Researcher: This site on a GNAT-family acetyltransferase from Peptostreptococcaceae mixes aromatic and aliphatic surfaces with acidic side chains and polar loops. A binder has to cover the greasy parts without stranding polar groups away from water. Ours is a nanobody.

The target sequence: MLIRNVKESDFEEIYSFVKTAFETAKNSTGNEREFVSEIRNKDTYIPECEFVAEKDGKIIGHVILSKLDIETDDGEVFHGVRVEQIVVAEDERDNRLGGMLICNACMMAAELGYPGAFVVGYPEYFGKFGFIETAEYDIENVSGIDDKLVLACPTCTGGFRGIKGKVNL

The starting nanobody: QLQLVESGGGLVQAGGSMRLSCAASGSISTYGTGWHRQAPGKQRELVAAISVVRIKYDDSVKGRFTISRDNTKNTVYLQMNSLKVEDTAVYYCARIVRLANGPFYYWGQGTQVTVSS

Backbone model:
């Protein structure tokens, strides 16, 4: 199994993978693959933080991140990232593959100078990778989404040190 | 917490019309919103959904039902025309939050629609 950055030659396989993964979810809206394309077309897209997992020449996992700026209470800007979407093949859905994808993306985010990551997601899943409610880092959730679903994790030791602000995801 | 309140259900004769309303707490204009229904003894099924980019209808209601949204009131409507007895069900409003690892649904309490022949 290999985790690597996405290249343009992967795009069609990623679209098929995402479509298939959400077809088994029964509650799919049918546009989840278009969402990936929308993220890539925004100026907040971080190509260095888009990864796939490969097994036997096939994509079995995908993660895509974007830039997320937060205005802190002192009027400065915290330059973080958002985990926009993570998809793992059904027969590979354990905590290791999802965690490896997130870990690789967050390590790259840290190297690029983004000290914190945010996600809207299930706490029982993302909690295993160190994501906790943003309020634990003095970051108020103003997203209109239940606090338990709006989560943050530093990408490096002390990544949220000294900040206080609001996040709208 | 996001809260959803349905209203507008009741008894109507076949061929009639009815409008359901779903009021949401807070301003969540970027979420998908939809109507589902559950007839006695059946599973809950999608009727109509509206998002920023598209509207989707179940084939059984196309041309008869119209979903719409008023973002200033945080309210979604379902206009139901040419009602049939088989449209009898509890209708639930749902908001769909896009999570990084899948959709999350907020459900309302439901409103009964009964279509008499």
């Amino acid at each position: 199994m290999l985790i690597r950055n996405v290249k343009e030659s992967d795009f069609e396989e990623i679209y098929s993978f995402v479509k298939t993964a959400f077809e088994t979810a029964k509650n799919s809206t049918g546009n989840e693959r278009e969402f990936v394309s929308e993220i890539r077309n925004k100026d907040t897209y971080i190509p260095e933080c888009e990864f796939v997992a490969e097994k036997d020449g096939k994509i079995i996992g995908h993660v895509i991140l974007s830039k997320l700026d937060i205005e802190t209470d002192d009027g400065e800007v915290f330059h973080g990232v958002r985990v926009e979407q993570i998809v793992v093949a059904e027969d590979e859905r354990d905590n290791r593959l999802g965690g490896m994808l997130i870990c690789n993306a967050c390590m790259m985010a840290a190297e690029l100078g983004y000290p914190g990551a945010f996600v809207v997601g299930y706490p029982e899943y993302f909690g295993k990778f160190g994501f906790i409610e943003t309020a634990e880092y003095d970051i108020e959730n103003v997203s209109g989404i239940d606090d338990k679903l709006v989560l943050a994790c530093p990408t490096c030791t002390g990544g949220f040190r000294g900040i206080k602000g609001k996040v709208n995801l | 917490q996001l809260q959803l309140v349905e209203s507008g259900g009741g008894l109507v004769q076949a061929g009639g019309s009815m409008r359901l309303s779903c009021a949401a707490s807070g301003s969540i204009s970027t979420y998908g919103t939809g109507w589902h229904r559950q007839a006695p003894g059946k599973q809950r099924e999608l009727v109509a959904a509206i998002s920023v980019v598209r509207i989707k209808y179940d084939d059984s209601v196309k041309g008869r039902f119209t979903i719409s949204r008023d973002n200033t009131k945080n309210t979604v409507y379902l206009q139901m025309n040419s009602l049939k007895v088989e449209d009898t069900a509890v209708y639930y409003c749902a908001r769909i939050v896009r999570l990084a690892n899948g959709p999350f649904y907020y459900w309302g309490q439901g409103t009964q629609v009964t279509v008499s022949s």

Modeller: None of these binders has been made or assayed, so structures and outcomes alike are predictions. Numbering runs sequentially along each chain, not by an antibody scheme. Initially, most contact comes from the nanobody's third binding loop, CDR3.

Researcher: The first round changes serine 51 to phenylalanine in CDR2, where the serine has no stable contact with the target. What happens?

Modeller: The modelled interface improves, and Phe51 is kept. Its ring lies against target Thr29 and Asn31, probably spanning a gap that serine cannot. Binder Lys56 gains a hydrogen bond to the Thr29 backbone, while binder Tyr31 leaves target Ile145.

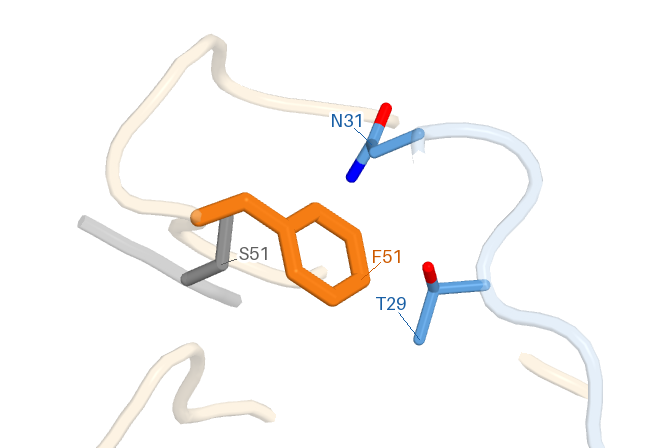
Serine 51 to phenylalanine beside target Thr29 and Asn31, with the old side chain gray, the new one orange and target residues blue. Here and below, any dashes link polar atoms that lie close in one sampled model; the description keeps to bonds found in a majority of the models.

Researcher: In CDR3, Leu99 rests on target Val120, Gly121 and Tyr122. What about leucine 99 to asparagine?

Modeller: The calculation disfavors it, so leucine stays. Asparagine retains only the Tyr122 contact, and a polar amide probably suits this largely nonpolar patch poorly.

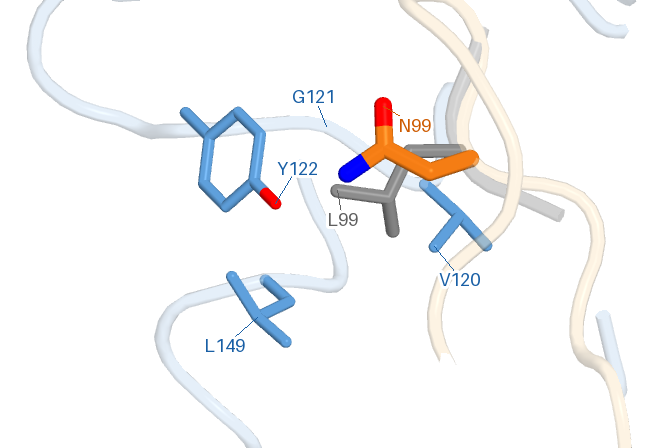
Leucine 99 to asparagine, with target Val120, Gly121 and Tyr122.

Researcher: Next door, Ala100 touches target Phe126 and forms backbone-to-backbone hydrogen bonds with target Ile86 and Val120. How does alanine 100 to tryptophan fare?

Modeller: The modelled interface deteriorates sharply, and the mutation is dropped. No reliable placement emerges, so the new contacts are unknown. With the backbones so close, there is probably no room for an indole.

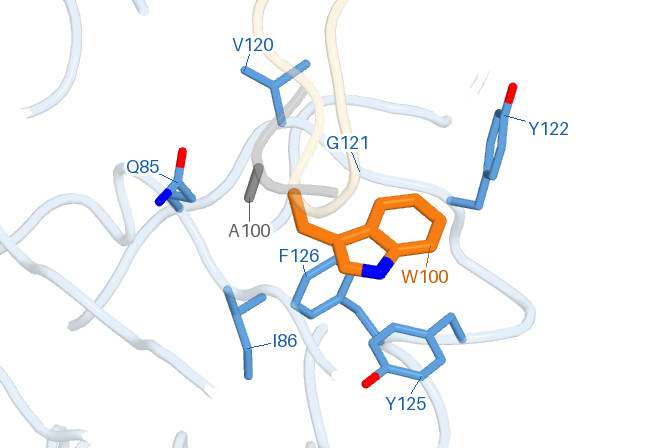
Alanine 100 to tryptophan, with target Ile86, Val120 and Phe126.

Researcher: Now take valine 52 to serine with lysine 56 to asparagine, both in CDR2. The valine grazes target Glu38, and the lysine bonds to the target's Thr29 backbone.

Modeller: The pair is favored by the calculation and joins Phe51 in the best design so far. Ser52 hydrogen-bonds to Glu38, while Asn56 only brushes target Asn31. A hydroxyl plausibly suits the carboxylate better than a methyl does, but neither mutation can be credited alone.

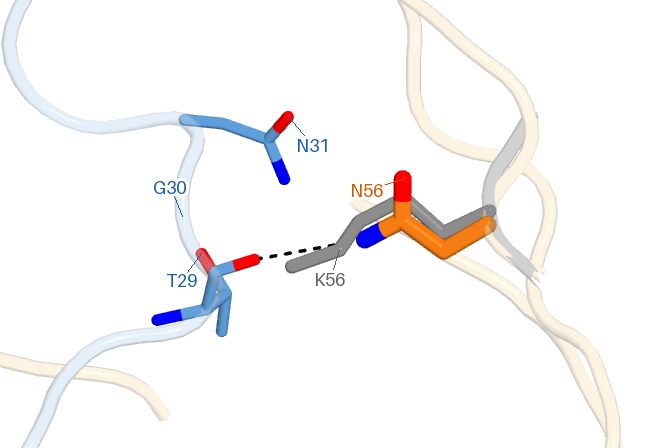
Lysine 56 to asparagine, with target Thr29, Gly30 and Asn31.

Researcher: On that design, what about phenylalanine 51 to serine, reverting the residue that covers target Thr29 and Asn31?

Modeller: It is strongly disfavored by the calculation, so Phe51 remains. Serine makes no lasting contact, the binder's Ser52 loses its hydrogen bond, and its Tyr31 and Val53 lose some packing. The large side chain seems to steady its neighbors too.

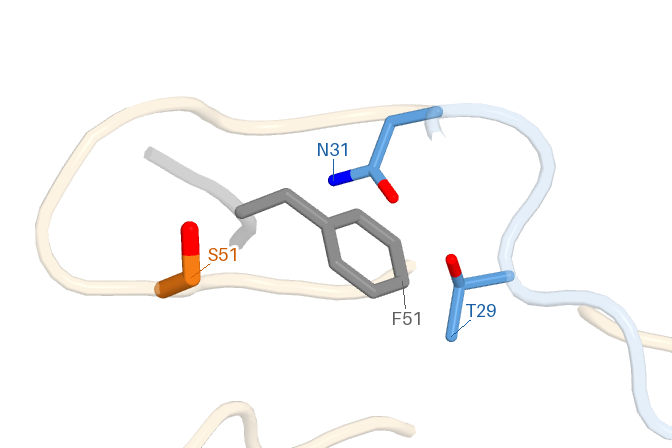
Phenylalanine 51 to serine, with target Thr29 and Asn31.

Researcher: Consider serine 52 to lysine with alanine 100 to threonine. The serine bonds to target Glu38, and the alanine sits against the target's strands and Phe126.

Modeller: The modelled interface deteriorates greatly, and neither is kept. Yet Lys52 forms a salt bridge with Glu38, and Thr100 keeps the backbone bonds while adding contacts, including target Val83 and Val119. Binder Val53 and Arg54 lose interactions with target Asn31. The extra bulk may displace the loops, though either mutation could be responsible.

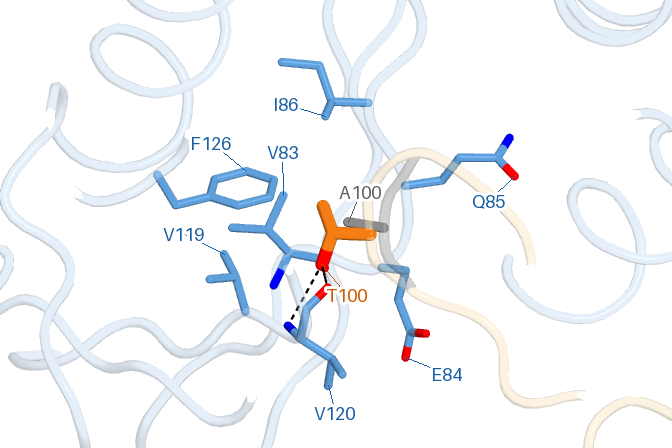
Alanine 100 to threonine, with target Val83, Ile86, Val120 and Phe126.

Researcher: What of tyrosine 31 to glutamine in CDR1, with tyrosine 106 to lysine in CDR3? The first ring meets target Thr29 and Asn31. The second lies on target Asp146 and hydrogen-bonds to its side chain and backbone.

Modeller: The calculation heavily disfavors this pair, so both tyrosines stay. Gln31 just reaches target Ile145, and Lys106 finds no consistent partner. A positive charge apparently cannot simply replace a well-placed phenol beside an acid, although the two effects are not separated.

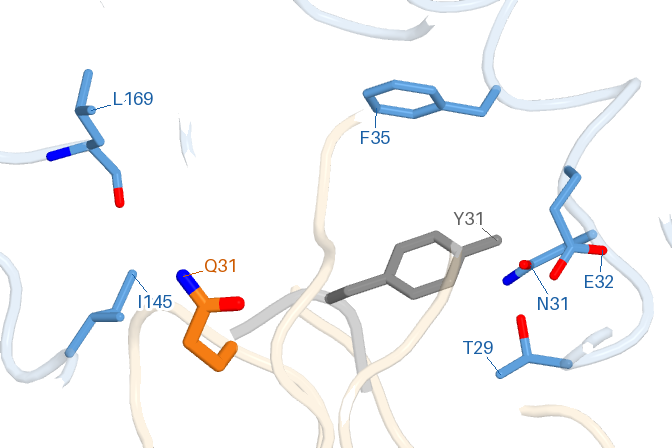
Tyrosine 31 to glutamine, with target Thr29, Asn31 and Ile145.

Researcher: CDR3's Arg98 leans on target Phe35 and hydrogen-bonds to target Gln85. And arginine 98 to tryptophan?

Modeller: That is strongly disfavored by the calculation and discarded. The complex has no trustworthy arrangement to inspect. A rigid ring probably cannot follow the path of arginine's flexible stem and polar tip.

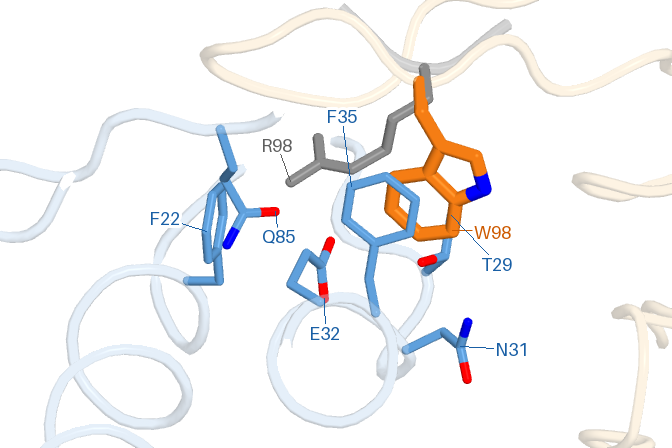
Arginine 98 to tryptophan, with target Phe22, Phe35 and Gln85.

Researcher: This round pairs valine 53 to leucine with leucine 99 to isoleucine. The CDR2 valine touches target Asn31 and Glu34, and Leu99 covers target Val120 through Tyr122.

Modeller: The modelled interface deteriorates, so both are set aside. Leu53 shifts to target Glu38, while Ile99 keeps leucine's partners. Either that shift or isoleucine's different branching might worsen the fit.

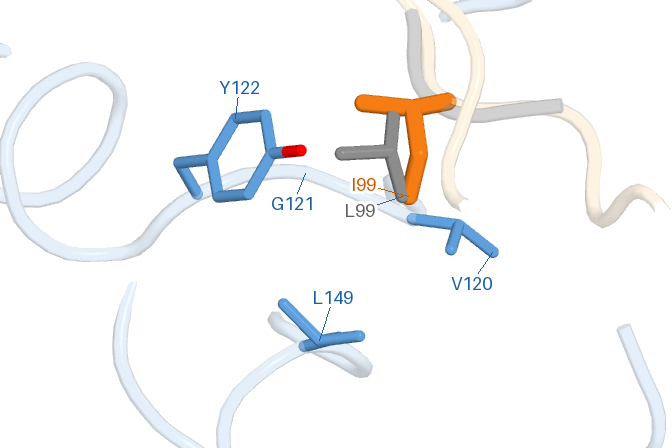
Leucine 99 to isoleucine, with target Val120, Gly121 and Tyr122.

Researcher: In CDR3, what about asparagine 101 to serine with proline 103 to leucine? The asparagine's backbone bonds to target Asn27, and the proline rests on target Asn27 and Thr29.

Modeller: The modelled interface is essentially unchanged, and the pair is not adopted. Ser101 skims target Phe22, Ile86 and Phe126, and Leu103 skims target Tyr122. Some CDR1 and CDR2 contacts vanish too, so the contacts do not explain the even result.

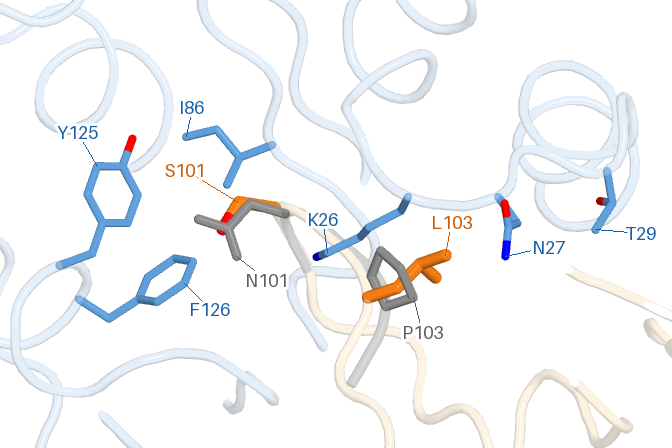
Asparagine 101 to serine and proline 103 to leucine, with target Asn27, Thr29, Ile86 and Phe126.

Researcher: Back at the ring over target Thr29 and Asn31, what does phenylalanine 51 to tyrosine do?

Modeller: The calculation has no clear preference, and Phe51 stays. Tyrosine covers the same residues, suggesting that its hydroxyl adds little.

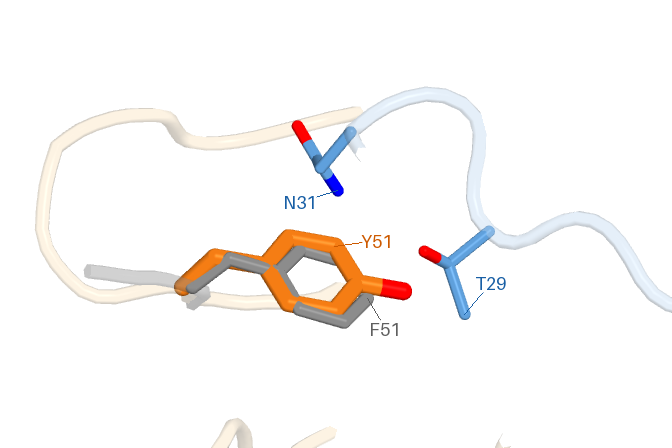
Phenylalanine 51 to tyrosine, with target Thr29 and Asn31.

Researcher: And leucine 99 to valine, where leucine meets target Val120, Gly121 and Tyr122?

Modeller: Valine is disfavored by the calculation and dropped. It touches the same residues, though binder Val53 loses its hold on target Asn31 and Glu34. Taken with asparagine and isoleucine, this suggests that leucine's shape matters as well as its hydrophobicity.

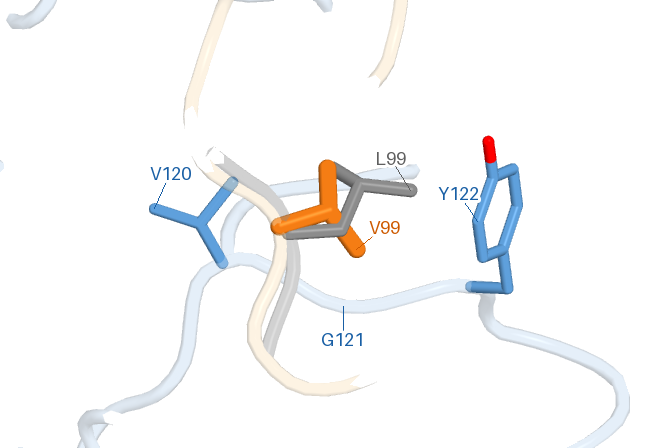
Leucine 99 to valine, with target Val120, Gly121 and Tyr122.

Researcher: Next comes phenylalanine 51 to arginine with proline 103 to asparagine. Both old residues touch target Thr29, with the ring also on target Asn31 and the proline on target Asn27.

Modeller: The modelled interface holds about level, leaving the best design so far as it is. Arg51 only grazes the ring's former partners, while Asn103 hydrogen-bonds to target Glu32 and the Asn27 backbone. New polar contacts may offset lost packing.

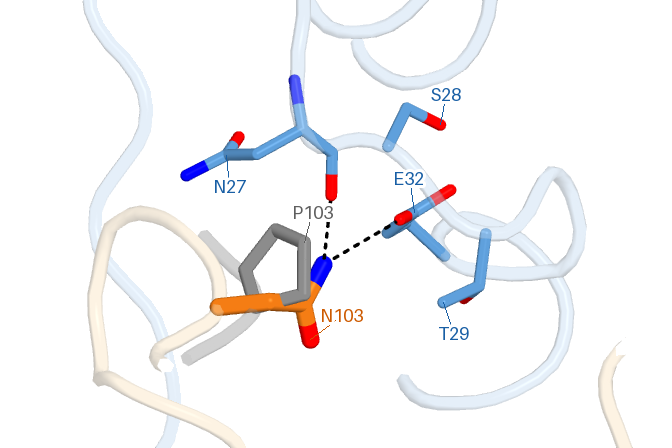
Proline 103 to asparagine, with target Asn27, Thr29 and Glu32.

Researcher: Suppose leucine 99 to isoleucine accompanies glycine 102 to glutamine. The leucine lies on target Val120 through Tyr122, and the CDR3 glycine lightly touches target Phe22 and Asn27.

Modeller: Then the modelled interface deteriorates severely, and neither carries forward. Ile99 keeps those partners and Gln102 meets Tyr122, but binder Ser52 and Val53 lose contacts. Glycine may allow a loop shape that glutamine resists, though that mutation is not isolated.

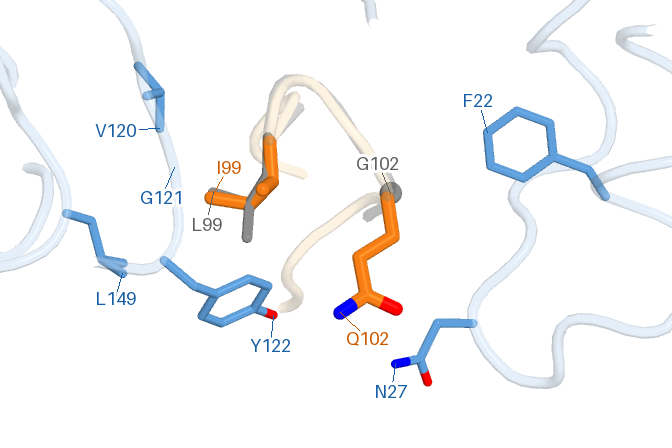
Leucine 99 to isoleucine and glycine 102 to glutamine, with target Phe22, Asn27, Val120 and Tyr122.

Researcher: What about arginine 98 to methionine with alanine 100 to leucine? The arginine engages target Phe35 and Gln85, and the alanine target Ile86, Val120 and Phe126.

Modeller: The calculation disfavors them by a wide margin, so both are discarded. It yields no dependable binding geometry. Methionine lacks arginine's hydrogen-bond donors and leucine may crowd the strands, so either could contribute.

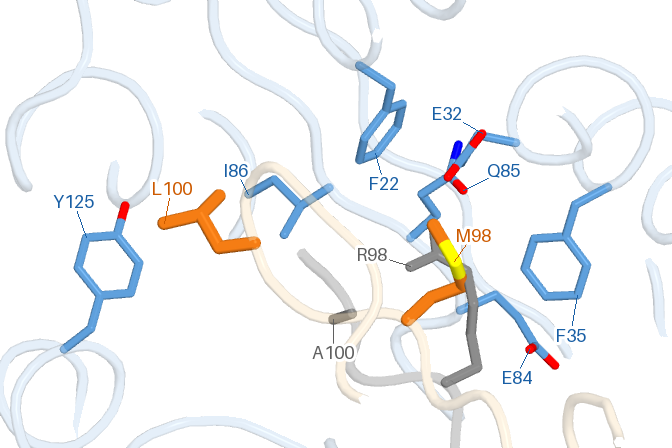
Arginine 98 to methionine and alanine 100 to leucine, with target Phe35, Gln85 and Ile86.

Researcher: How does proline 103 to leucine fare alone, replacing the ring against target Asn27 and Thr29?

Modeller: The modelled interface improves, making this the best design so far. Leu103 keeps only the Asn27 contact, but binder Arg98 now reaches target Phe22, and binder Asn101 settles against target Ile86 and Phe126. Releasing proline's constraint may let the loop seat better. The earlier even result suggests that serine at binder position 101 cancels this gain.

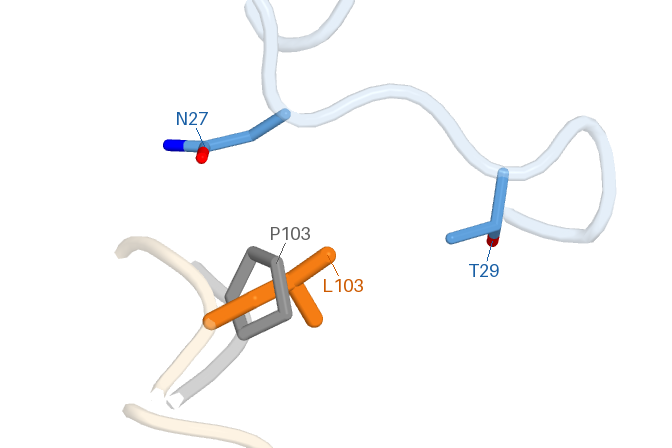
Proline 103 to leucine, with target Asn27 and Thr29.

Researcher: And arginine 54 to leucine in CDR2? On the target, this arginine hydrogen-bonds to Asn31 and the Gly30 backbone, lies along Asn31, and forms a salt bridge with Glu34.

Modeller: Leucine is strongly disfavored by the calculation, so Arg54 stays. Leucine still touches Asn31 and Glu34, but offers neither charge nor side-chain hydrogen bonds, which probably accounts for the loss.

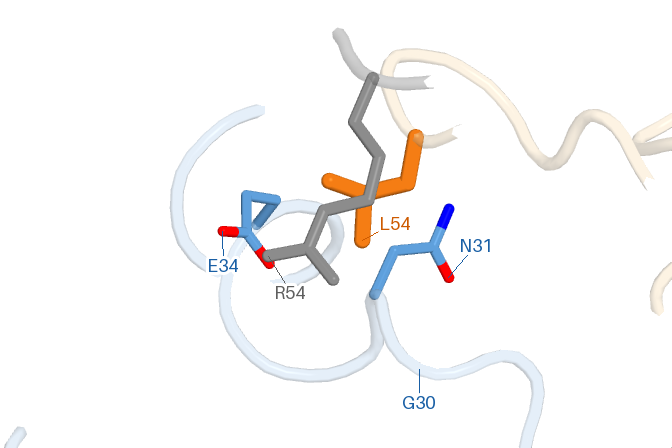
Arginine 54 to leucine, with target Gly30, Asn31 and Glu34.

Researcher: Which design is best overall?

Modeller: The one combining serine 51 to phenylalanine, valine 52 to serine, lysine 56 to asparagine and proline 103 to leucine. The calculation favors it far above the start, with moderate confidence in its interface.

Its sequence: QLQLVESGGGLVQAGGSMRLSCAASGSISTYGTGWHRQAPGKQRELVAAIFSVRINYDDSVKGRFTISRDNTKNTVYLQMNSLKVEDTAVYYCARIVRLANGLFYYWGQGTQVTVSS

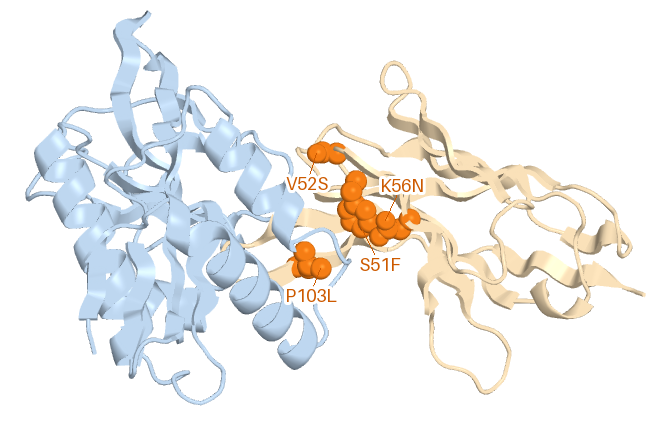
The whole final complex, with the target pale blue, the binder pale orange and side chains that differ from the start as orange spheres.

Researcher: So what does this target want from a binder?

Modeller: The predictions favor a closely fitted CDR3. That means Arg98 against target Phe22, Phe35 and Gln85, Leu99 on target Val120 through Tyr122, and a small Ala100 pairing its backbone with the target's strands. They prefer leucine to proline at binder position 103, with Asn101 retained. Binder Gly102, Tyr31 and Tyr106 also look worth keeping, though that evidence comes from paired mutations.

In CDR2, they favor a large residue at 51, such as phenylalanine or tyrosine, over target Thr29 and Asn31, and Arg54 beside target Glu34. The small polar Ser52 and Asn56 are favored as a pair, finally bonding to target Glu38 and the Thr29 backbone respectively. On the binder, the predictions argue against bulk at 100, tryptophan at 98, polar or beta-branched residues at 99, serine at 51, and trading the charge at 54 for a hydrocarbon.